Side-chain substitutions in a nanobody against a MepB family protein

The target is a MepB family protein from Rhodococcus sp. KBS0724, possibly a single domain of it: MSSSLPMNADGCTWSTPIPEPEGTVYRRAKTTPTKLGQFVTLWQRSDAGPIRPFDVSDGVELFVVEVYNEEQLGHFIFPVDALVRRGVVSTDFAGGKRAIRVYPPWVTPTSAQALKTQSWQLEFFRPTLCN

The starting nanobody, numbered sequentially rather than by an antibody scheme, is: QVQLQESGGGLVQAGGSLRLSCAASGSISSFNSMDWDRQAPGKQRELVATILSVGLTFYADSVKGRFTISRDNAKNTVYLQMNSLKPEDTAVYYCNAFRITSSARIEYYWGQGTQVTVSS

A model of the two together, with the target as the first chain:
């Protein structure tokens, strides 16, 4: 399953972390037992107390989602406008999602909807240069 | 298979500028990401700049505002314009790329590196 990288088989000898500029939300996705891909929460607590999706007005520019399996590590780097177009980030507090499923390249979805989701998500994927 | 070749490195005085080039032997429009990394002697390799196929760019904090990554798809070349160079920018600079194939596999590409030396 490994690609032809120049790194040794003992794993990472260095890392290339994603820079986290101001206005970045960082999340680590989780594997769930019965579904392909990984699950990530993308909510925050409102001033009134209930959780809500992120909204454009929150001022977040980038959403960085760390993804992994036993051998591989990578990040989806979503600009806010990409998530607005996909209904993940709300506008004027309308719509949005509190969580999404992400499909790294090492996952092979079998449903047409999941394949379509993976296709647009992979445009924002960057692998970590680490074995 | 696509090969990457870096050029444009050399010796420059502090405050000077260099432009690195990374020429690909094939189309770079198929790459999901192209990066410039660097490694100074005795230090870990670090990301300098990234450009995604969608045009989004990222920079390490240490180079932000001084370095600019860009690409020219017609020439299959990625550039790193380095301005206001400092001695701590001295390193071997590497061009890296990856693409995700139609079968969702990751193919990685990297060059041999080009030396940049900034004298005080």
């Amino acid at each position: 399953m490994s690609s032809s990288l120049p790194m040794n088989a003992d794993g990472c000898t260095w890392s290339t972390p994603i820079p986290e500029p101001e206005g970045t939300v960082y999340r680590r996705a989780k594997t769930t037992p019965t579904k392909l891909g990984q699950f990530v929460t993308l909510w925050q607590r409102s001033d009134a107390g209930p959780i809500r999706p992120f909204d454009v007005s929150d001022g977040v520019e980038l959403f960085v989602v760390e993804v992994y399996n036993e051998e591989q590590l990578g990040h989806f780097i979503f600009p806010v406008d990409a998530l607005v177009r996909r209904g993940v980030v709300s506008t004027d507090f309308a719509g949005g999602k509190r969580a999404i499923r992400v499909y790294p390249p090492w996952v092979t979805p079998t449903s047409a909807q999941a394949l379509k989701t993976q296709s647009w998500q992979l445009e924002f994927f960057r692998p970590t240069l680490c074995n | 298979q696509v090969q990457l070749q870096e050029s444009g490195g050399g010796l420059v005085q502090a405050g000077g500028s260099l432009r690195l080039s990374c020429a690909a032997s094939g189309s770079i429009s198929s790459f999901n990401s192209m990066d410039w990394d660097r490694q100074a002697p005795g230090k870990q390799r670090e990301l300098v700049a990234t450009i995604l196929s969608v045009g989004l760019t990222f920079y390490a904090d240490s180079v932000k505002g001084r370095f600019t990554i860009s690409r020219d798809n017609a020439k299959n070349t990625v550039y790193l314009q380095m301005n206001s160079l400092k001695p701590e920018d001295t390193a071997v600079y590497y061009c890296n790329a990856f693409r995700i194939t139609s079968s969702a596999r990751i193919e990685y590409y990297w060059g041999q590196g080009t030396q940049v030396t900034v004298s005080s």

All structures and binding effects described here are computed predictions, not measurements.

The first variant changes Ser53 to Arg in CDR2, and in predicted binding it has the advantage over the starting sequence. Both side chains only graze target Glu123, so direct contact does not explain the gain. The binder shifts, and its Asn32 and Ser33 form hydrogen bonds to the target's Phe125 backbone and Arg126, respectively. This variant becomes the parent sequence, the best design so far, on which further substitutions are made.

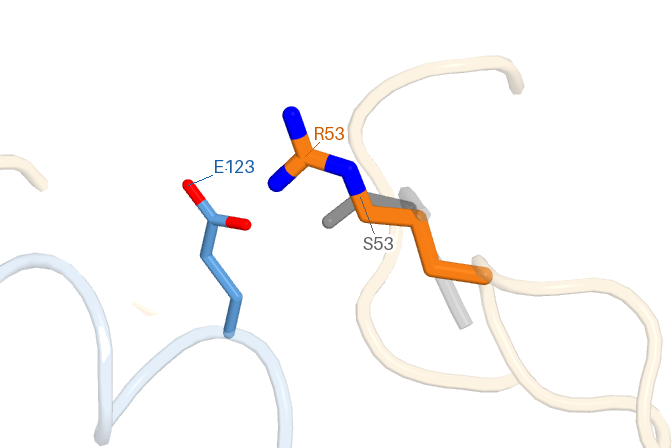
Ser53 to Arg beside target Glu123, with the old side chain gray, the new one orange and target residues blue. The close-ups each come from a single predicted structure, whose polar contacts are dashed; the text goes by what most predictions agree on, which may be fewer bonds.

With Ala104 changed to Leu in CDR3, the binder is predicted to outperform the parent sequence. Alanine rests on target Pro105, whereas the longer leucine reaches target Thr108 and Gln118, plausibly burying more surface. As the pose adjusts, binder Asn32 loses its hydrogen bonds to the target backbone, but Arg53 forms a salt bridge with target Glu123, and Thr50 and Leu52 settle against target Arg126. Leu104 is carried forward.

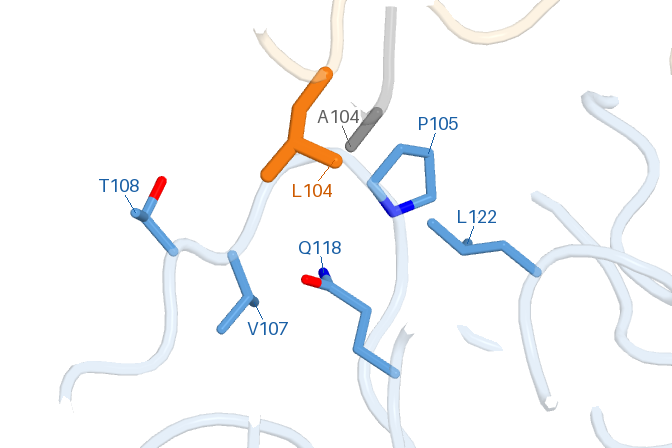
Ala104 to Leu, with target Pro105, Thr108, Gln118 and Leu122.

Grafting Phe58 to Leu and Leu104 to Ala onto the parent sequence loosens its modelled grip on the target. CDR2 position 58 trades target Leu62 and Ile77 for Pro21, while the restored alanine falls short of target Thr108 and Gln118. Reversing the previous gain could account for the loss, so the pair says little about Leu58 itself. Neither substitution is kept.

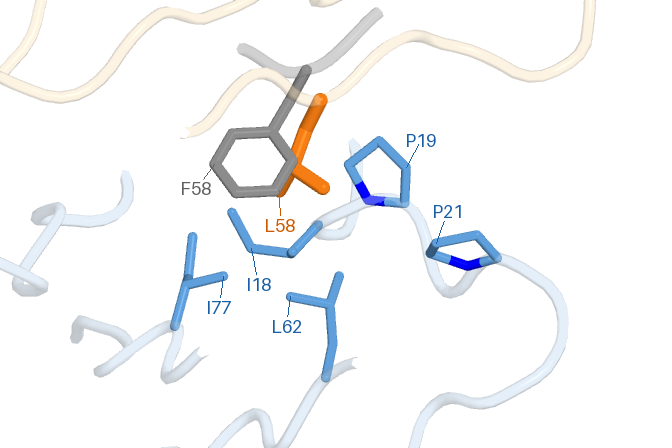
Phe58 to Leu, with target Pro19, Pro21, Leu62 and Ile77.

Per the model, Val54 to Pro in CDR2 impairs recognition of the target. Both residues lie against target Glu123 and Phe124, so the contacts offer no explanation. Proline restricts the backbone, which may be unhelpful in the loop as it stands. The parent sequence is unchanged.

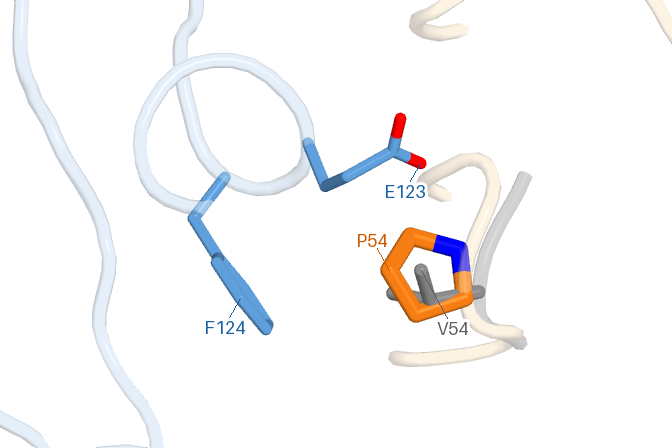
Val54 to Pro, with target Glu123 and Phe124.

Arg53 to Ser together with Leu104 to Pro is a predicted loss for binding. Serine cannot maintain the salt bridge to target Glu123, and proline makes no lasting contact where leucine met target Thr108 and Gln118. The binder moves, and its Ser33 and Leu52 let go of target Arg126. Either substitution could be responsible, and both are discarded.

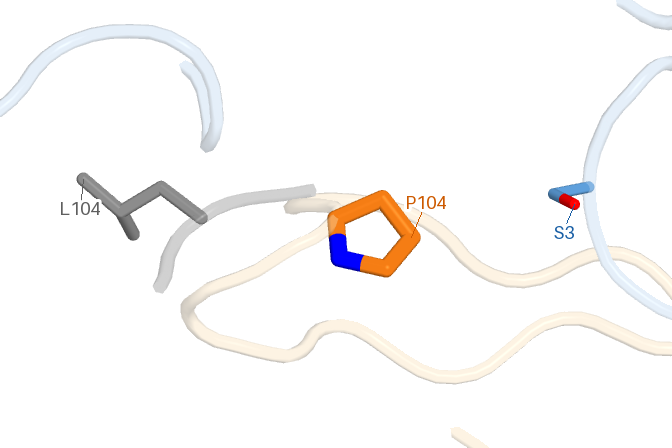
Leu104 to Pro near target Ser3, with the old binder laid onto the new pose.

When a variant with Arg53 to Lys and Ile106 to Leu is compared with the parent sequence, the parent has a large advantage in predicted binding. Lysine still pairs with target Glu123, so that salt bridge alone is not enough. In CDR3, Ile106 touches both target Pro105 and Pro127, but the differently branched leucine keeps only Pro105. Binder Ser33 also loses its hydrogen bond to target Arg126. Even conservative exchanges can disturb a fit, although these two cannot be judged separately.

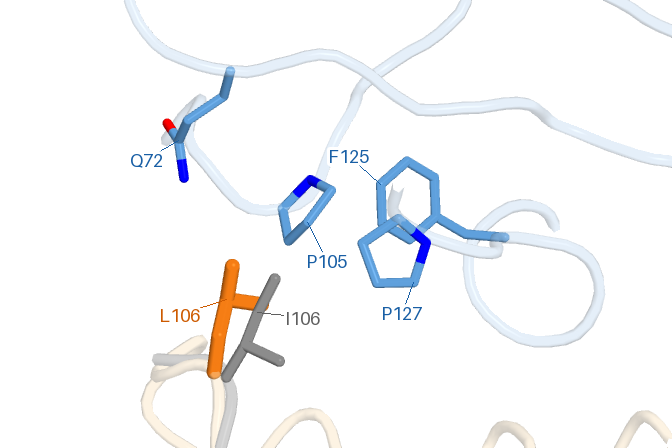
Ile106 to Leu, with target Pro105, Phe125 and Pro127.

Carrying Thr50 to Tyr and Tyr108 to Val, the binder is expected to underperform the parent sequence. In CDR2, the bulky tyrosine still leans on target Arg126 but lacks threonine's hydrogen bond to it. In CDR3, valine meets target Leu129 instead of Pro127, on which the aromatic ring rested. Binder Phe58 also leaves target Leu62 and Ile77. Any of these losses may contribute, and the pair is dropped.

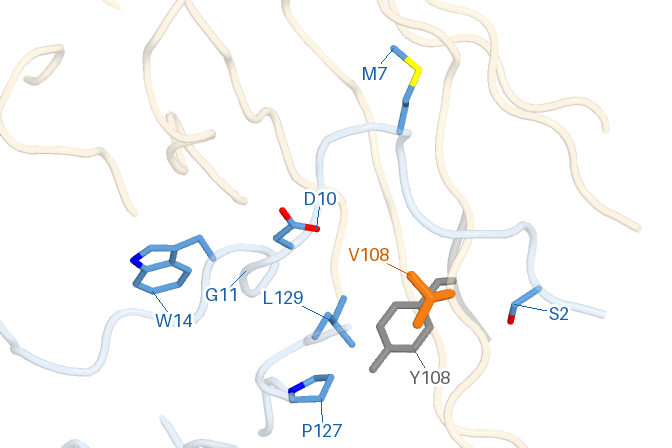
Tyr108 to Val, with target Trp14, Pro127 and Leu129.

Introducing Arg53 to Gln greatly loosens the parent sequence's predicted hold on the target. The shorter, neutral glutamine forms no salt bridge with target Glu123 and finds no other stable partner. The pose shifts, and the hydrogen bond from binder Ser33 to target Arg126 disappears, as it did in the serine and lysine variants. Arginine therefore seems to help position the binder as well as supply a charge, and it stays.

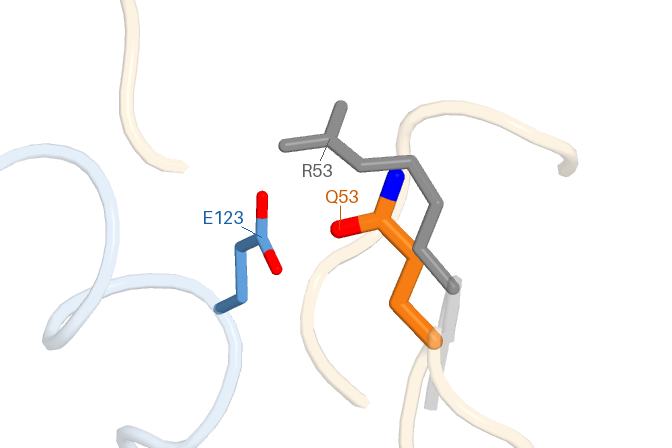
Arg53 to Gln, with target Glu123.

According to the model, Leu104 to Val severely impairs recognition. Valine falls back onto target Pro105, much like the original alanine, and gives up target Thr108 and Gln118. Binder Leu52 also comes away from target Arg126. Hydrophobicity alone is apparently insufficient: of the residues tried here, only leucine reaches that patch, and it is retained.

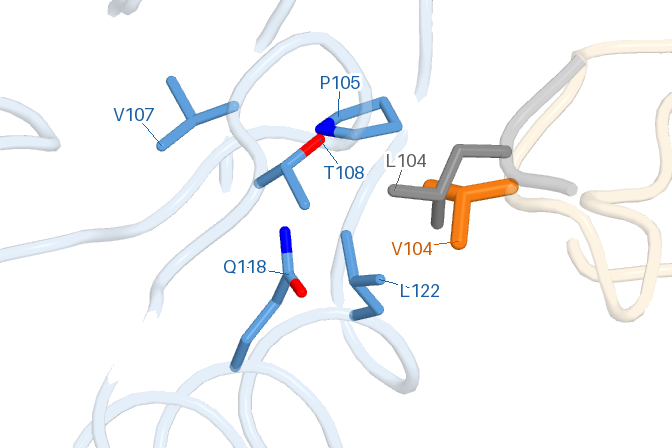
Leu104 to Val, with target Pro105, Thr108, Gln118 and Leu122.

Phe98 to Leu in CDR3 is a large loss for computed binding. The phenyl ring spans target Trp14, Arg126 and Pro127, while leucine touches only Pro127. The binder shifts, breaking the salt bridge between its Arg53 and target Glu123. A broad, flat ring probably suits this meeting of aromatic, arginine and proline side chains, so Phe98 remains.

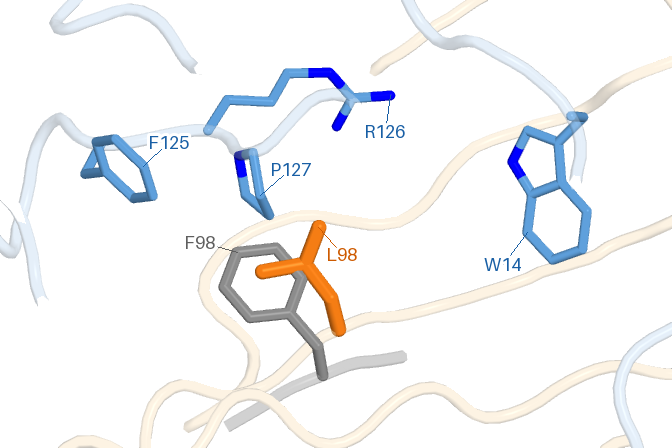
Phe98 to Leu, with target Trp14, Arg126 and Pro127.

Between a Val54 to Met variant and the parent sequence, predicted binding favors the parent. Methionine keeps target Phe124 and extends to Pro79, but leaves Glu123. In the altered pose, binder Asn32 regains hydrogen bonds to the target backbone, while Arg53 loses its salt bridge and Thr50 and Leu52 no longer press on target Arg126. The longer side chain seems to gain its new contact at its neighbors' expense, and is not adopted.

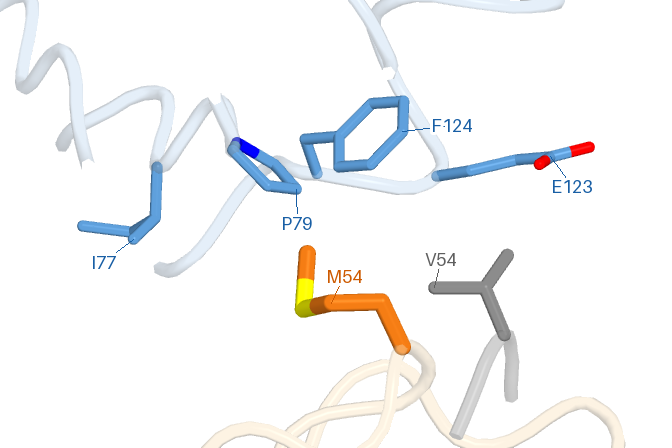
Val54 to Met, with target Pro79, Glu123 and Phe124.

With Asp35 to Leu in CDR1 and Leu52 to Arg in CDR2, the binder is predicted to perform far below the parent sequence. No reliable pose emerges, so the new contacts are unknown. In the parent, Asp35 touches target Trp14 and forms a salt bridge with target Arg126, against which Leu52 also lies. Removing a negative charge and adding a positive one beside that arginine is plausibly unfavorable on both counts. Neither is kept.

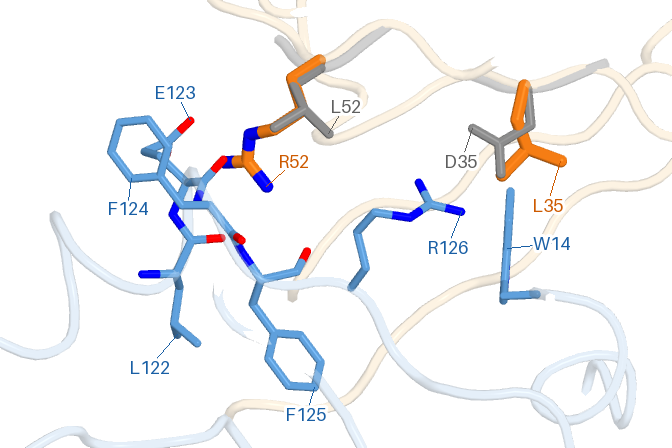
Leu52 to Arg and Asp35 to Leu, with the variant laid onto the earlier design's pose near target Trp14, Phe124 and Arg126.

Building Asp35 to Leu and Asn96 to Asp into the parent sequence greatly weakens its modelled grip. Leu35 loses target Trp14 and the salt bridge to Arg126, merely brushing Leu129. In CDR3, Asp96 gives up asparagine's contact with target Trp14 and does not take over the salt bridge. An acid elsewhere seems no replacement for one at position 35, though that position is never changed alone. The pair is rejected.

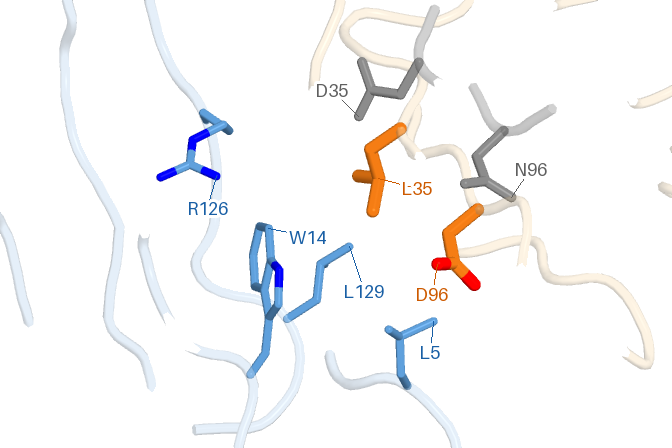
Asp35 to Leu and Asn96 to Asp, with target Trp14, Arg126 and Leu129.

In the model, Leu52 to Val combined with Tyr108 to Phe strongly impairs recognition. The shorter valine no longer reaches target Arg126, and binder Val54 slips off target Glu123. Phe108 keeps target Pro127 and adds Trp14 and Leu129, so a wider set of contacts at one position does not guarantee a better design. The lost packing at position 52 is a plausible cause, but is not isolated. The parent sequence stands.

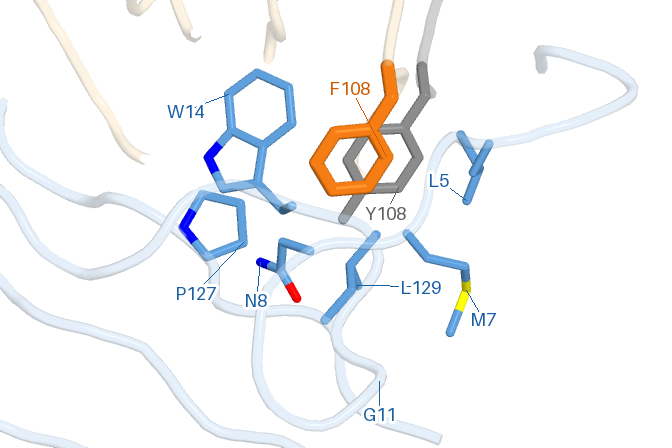
Tyr108 to Phe, with target Trp14, Pro127 and Leu129.

Val54 to Pro together with Phe58 to Leu is a predicted gain for binding. Pro54 keeps valine's contacts with target Glu123 and Phe124. Leu58 retains target Ile77 and trades Leu62 for Pro17, while binder Leu56 gains target Leu62 and Ile77, and framework Leu47 gains target Thr16. Because Pro54 alone was unfavorable, Leu58 helps in this background, perhaps by leaving room for Leu56. Both substitutions are carried forward, showing that changes from two unsuccessful variants can work together.

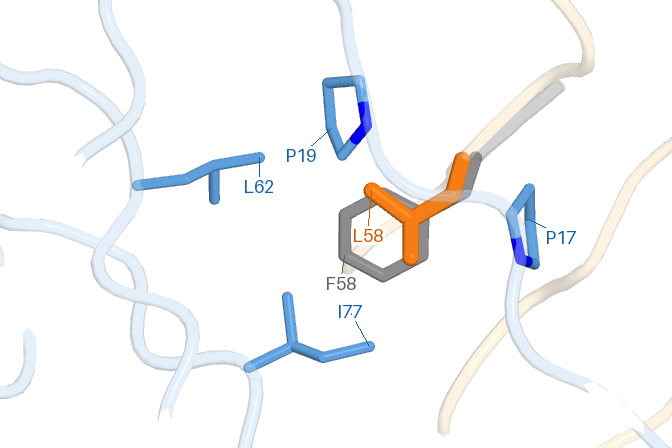
Phe58 to Leu, with target Pro17, Leu62 and Ile77.

This variant, with Arg53, Pro54, Leu58 and Leu104, is the best overall. It has a confidently modelled interface and is predicted to bind far better than the starting nanobody: QVQLQESGGGLVQAGGSLRLSCAASGSISSFNSMDWDRQAPGKQRELVATILRPGLTLYADSVKGRFTISRDNAKNTVYLQMNSLKPEDTAVYYCNAFRITSSLRIEYYWGQGTQVTVSS

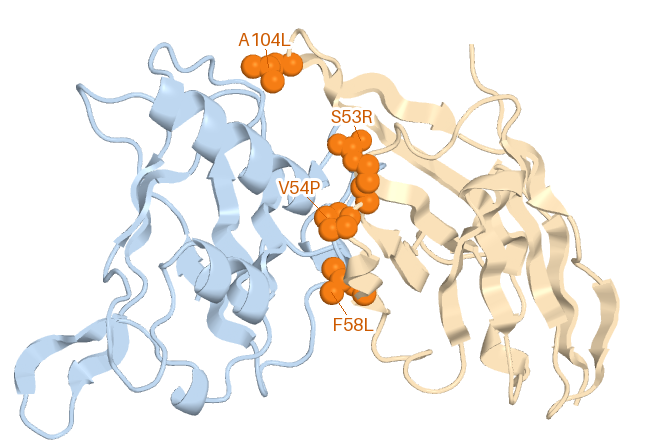
The final complex, with the target pale blue, the binder pale orange and side chains that differ from the start as orange spheres.

For this target, the predictions favor a binder organized around target Arg126, with an acid at binder position 35, small hydrogen-bonding residues at 33 and 50, leucine at 52 and an aromatic ring at 98. Arginine is preferred at binder position 53, facing target Glu123. In CDR3, Leu104 reaches target Thr108 and Gln118, Ile106 bridges target Pro105 and Pro127, and Tyr108 covers target Trp14, Pro127 and Leu129. The hydrophobic patch around target Ile77 suits binder Leu56 and Leu58, accompanied by Pro54.

The predictions disfavor smaller side chains at binder positions 98 and 104, glutamine at 53, methionine at 54, and Pro54 without Leu58. On the weaker evidence of paired substitutions, they also argue against removing the acid at 35, shortening Leu52 or placing a positive charge beside target Arg126.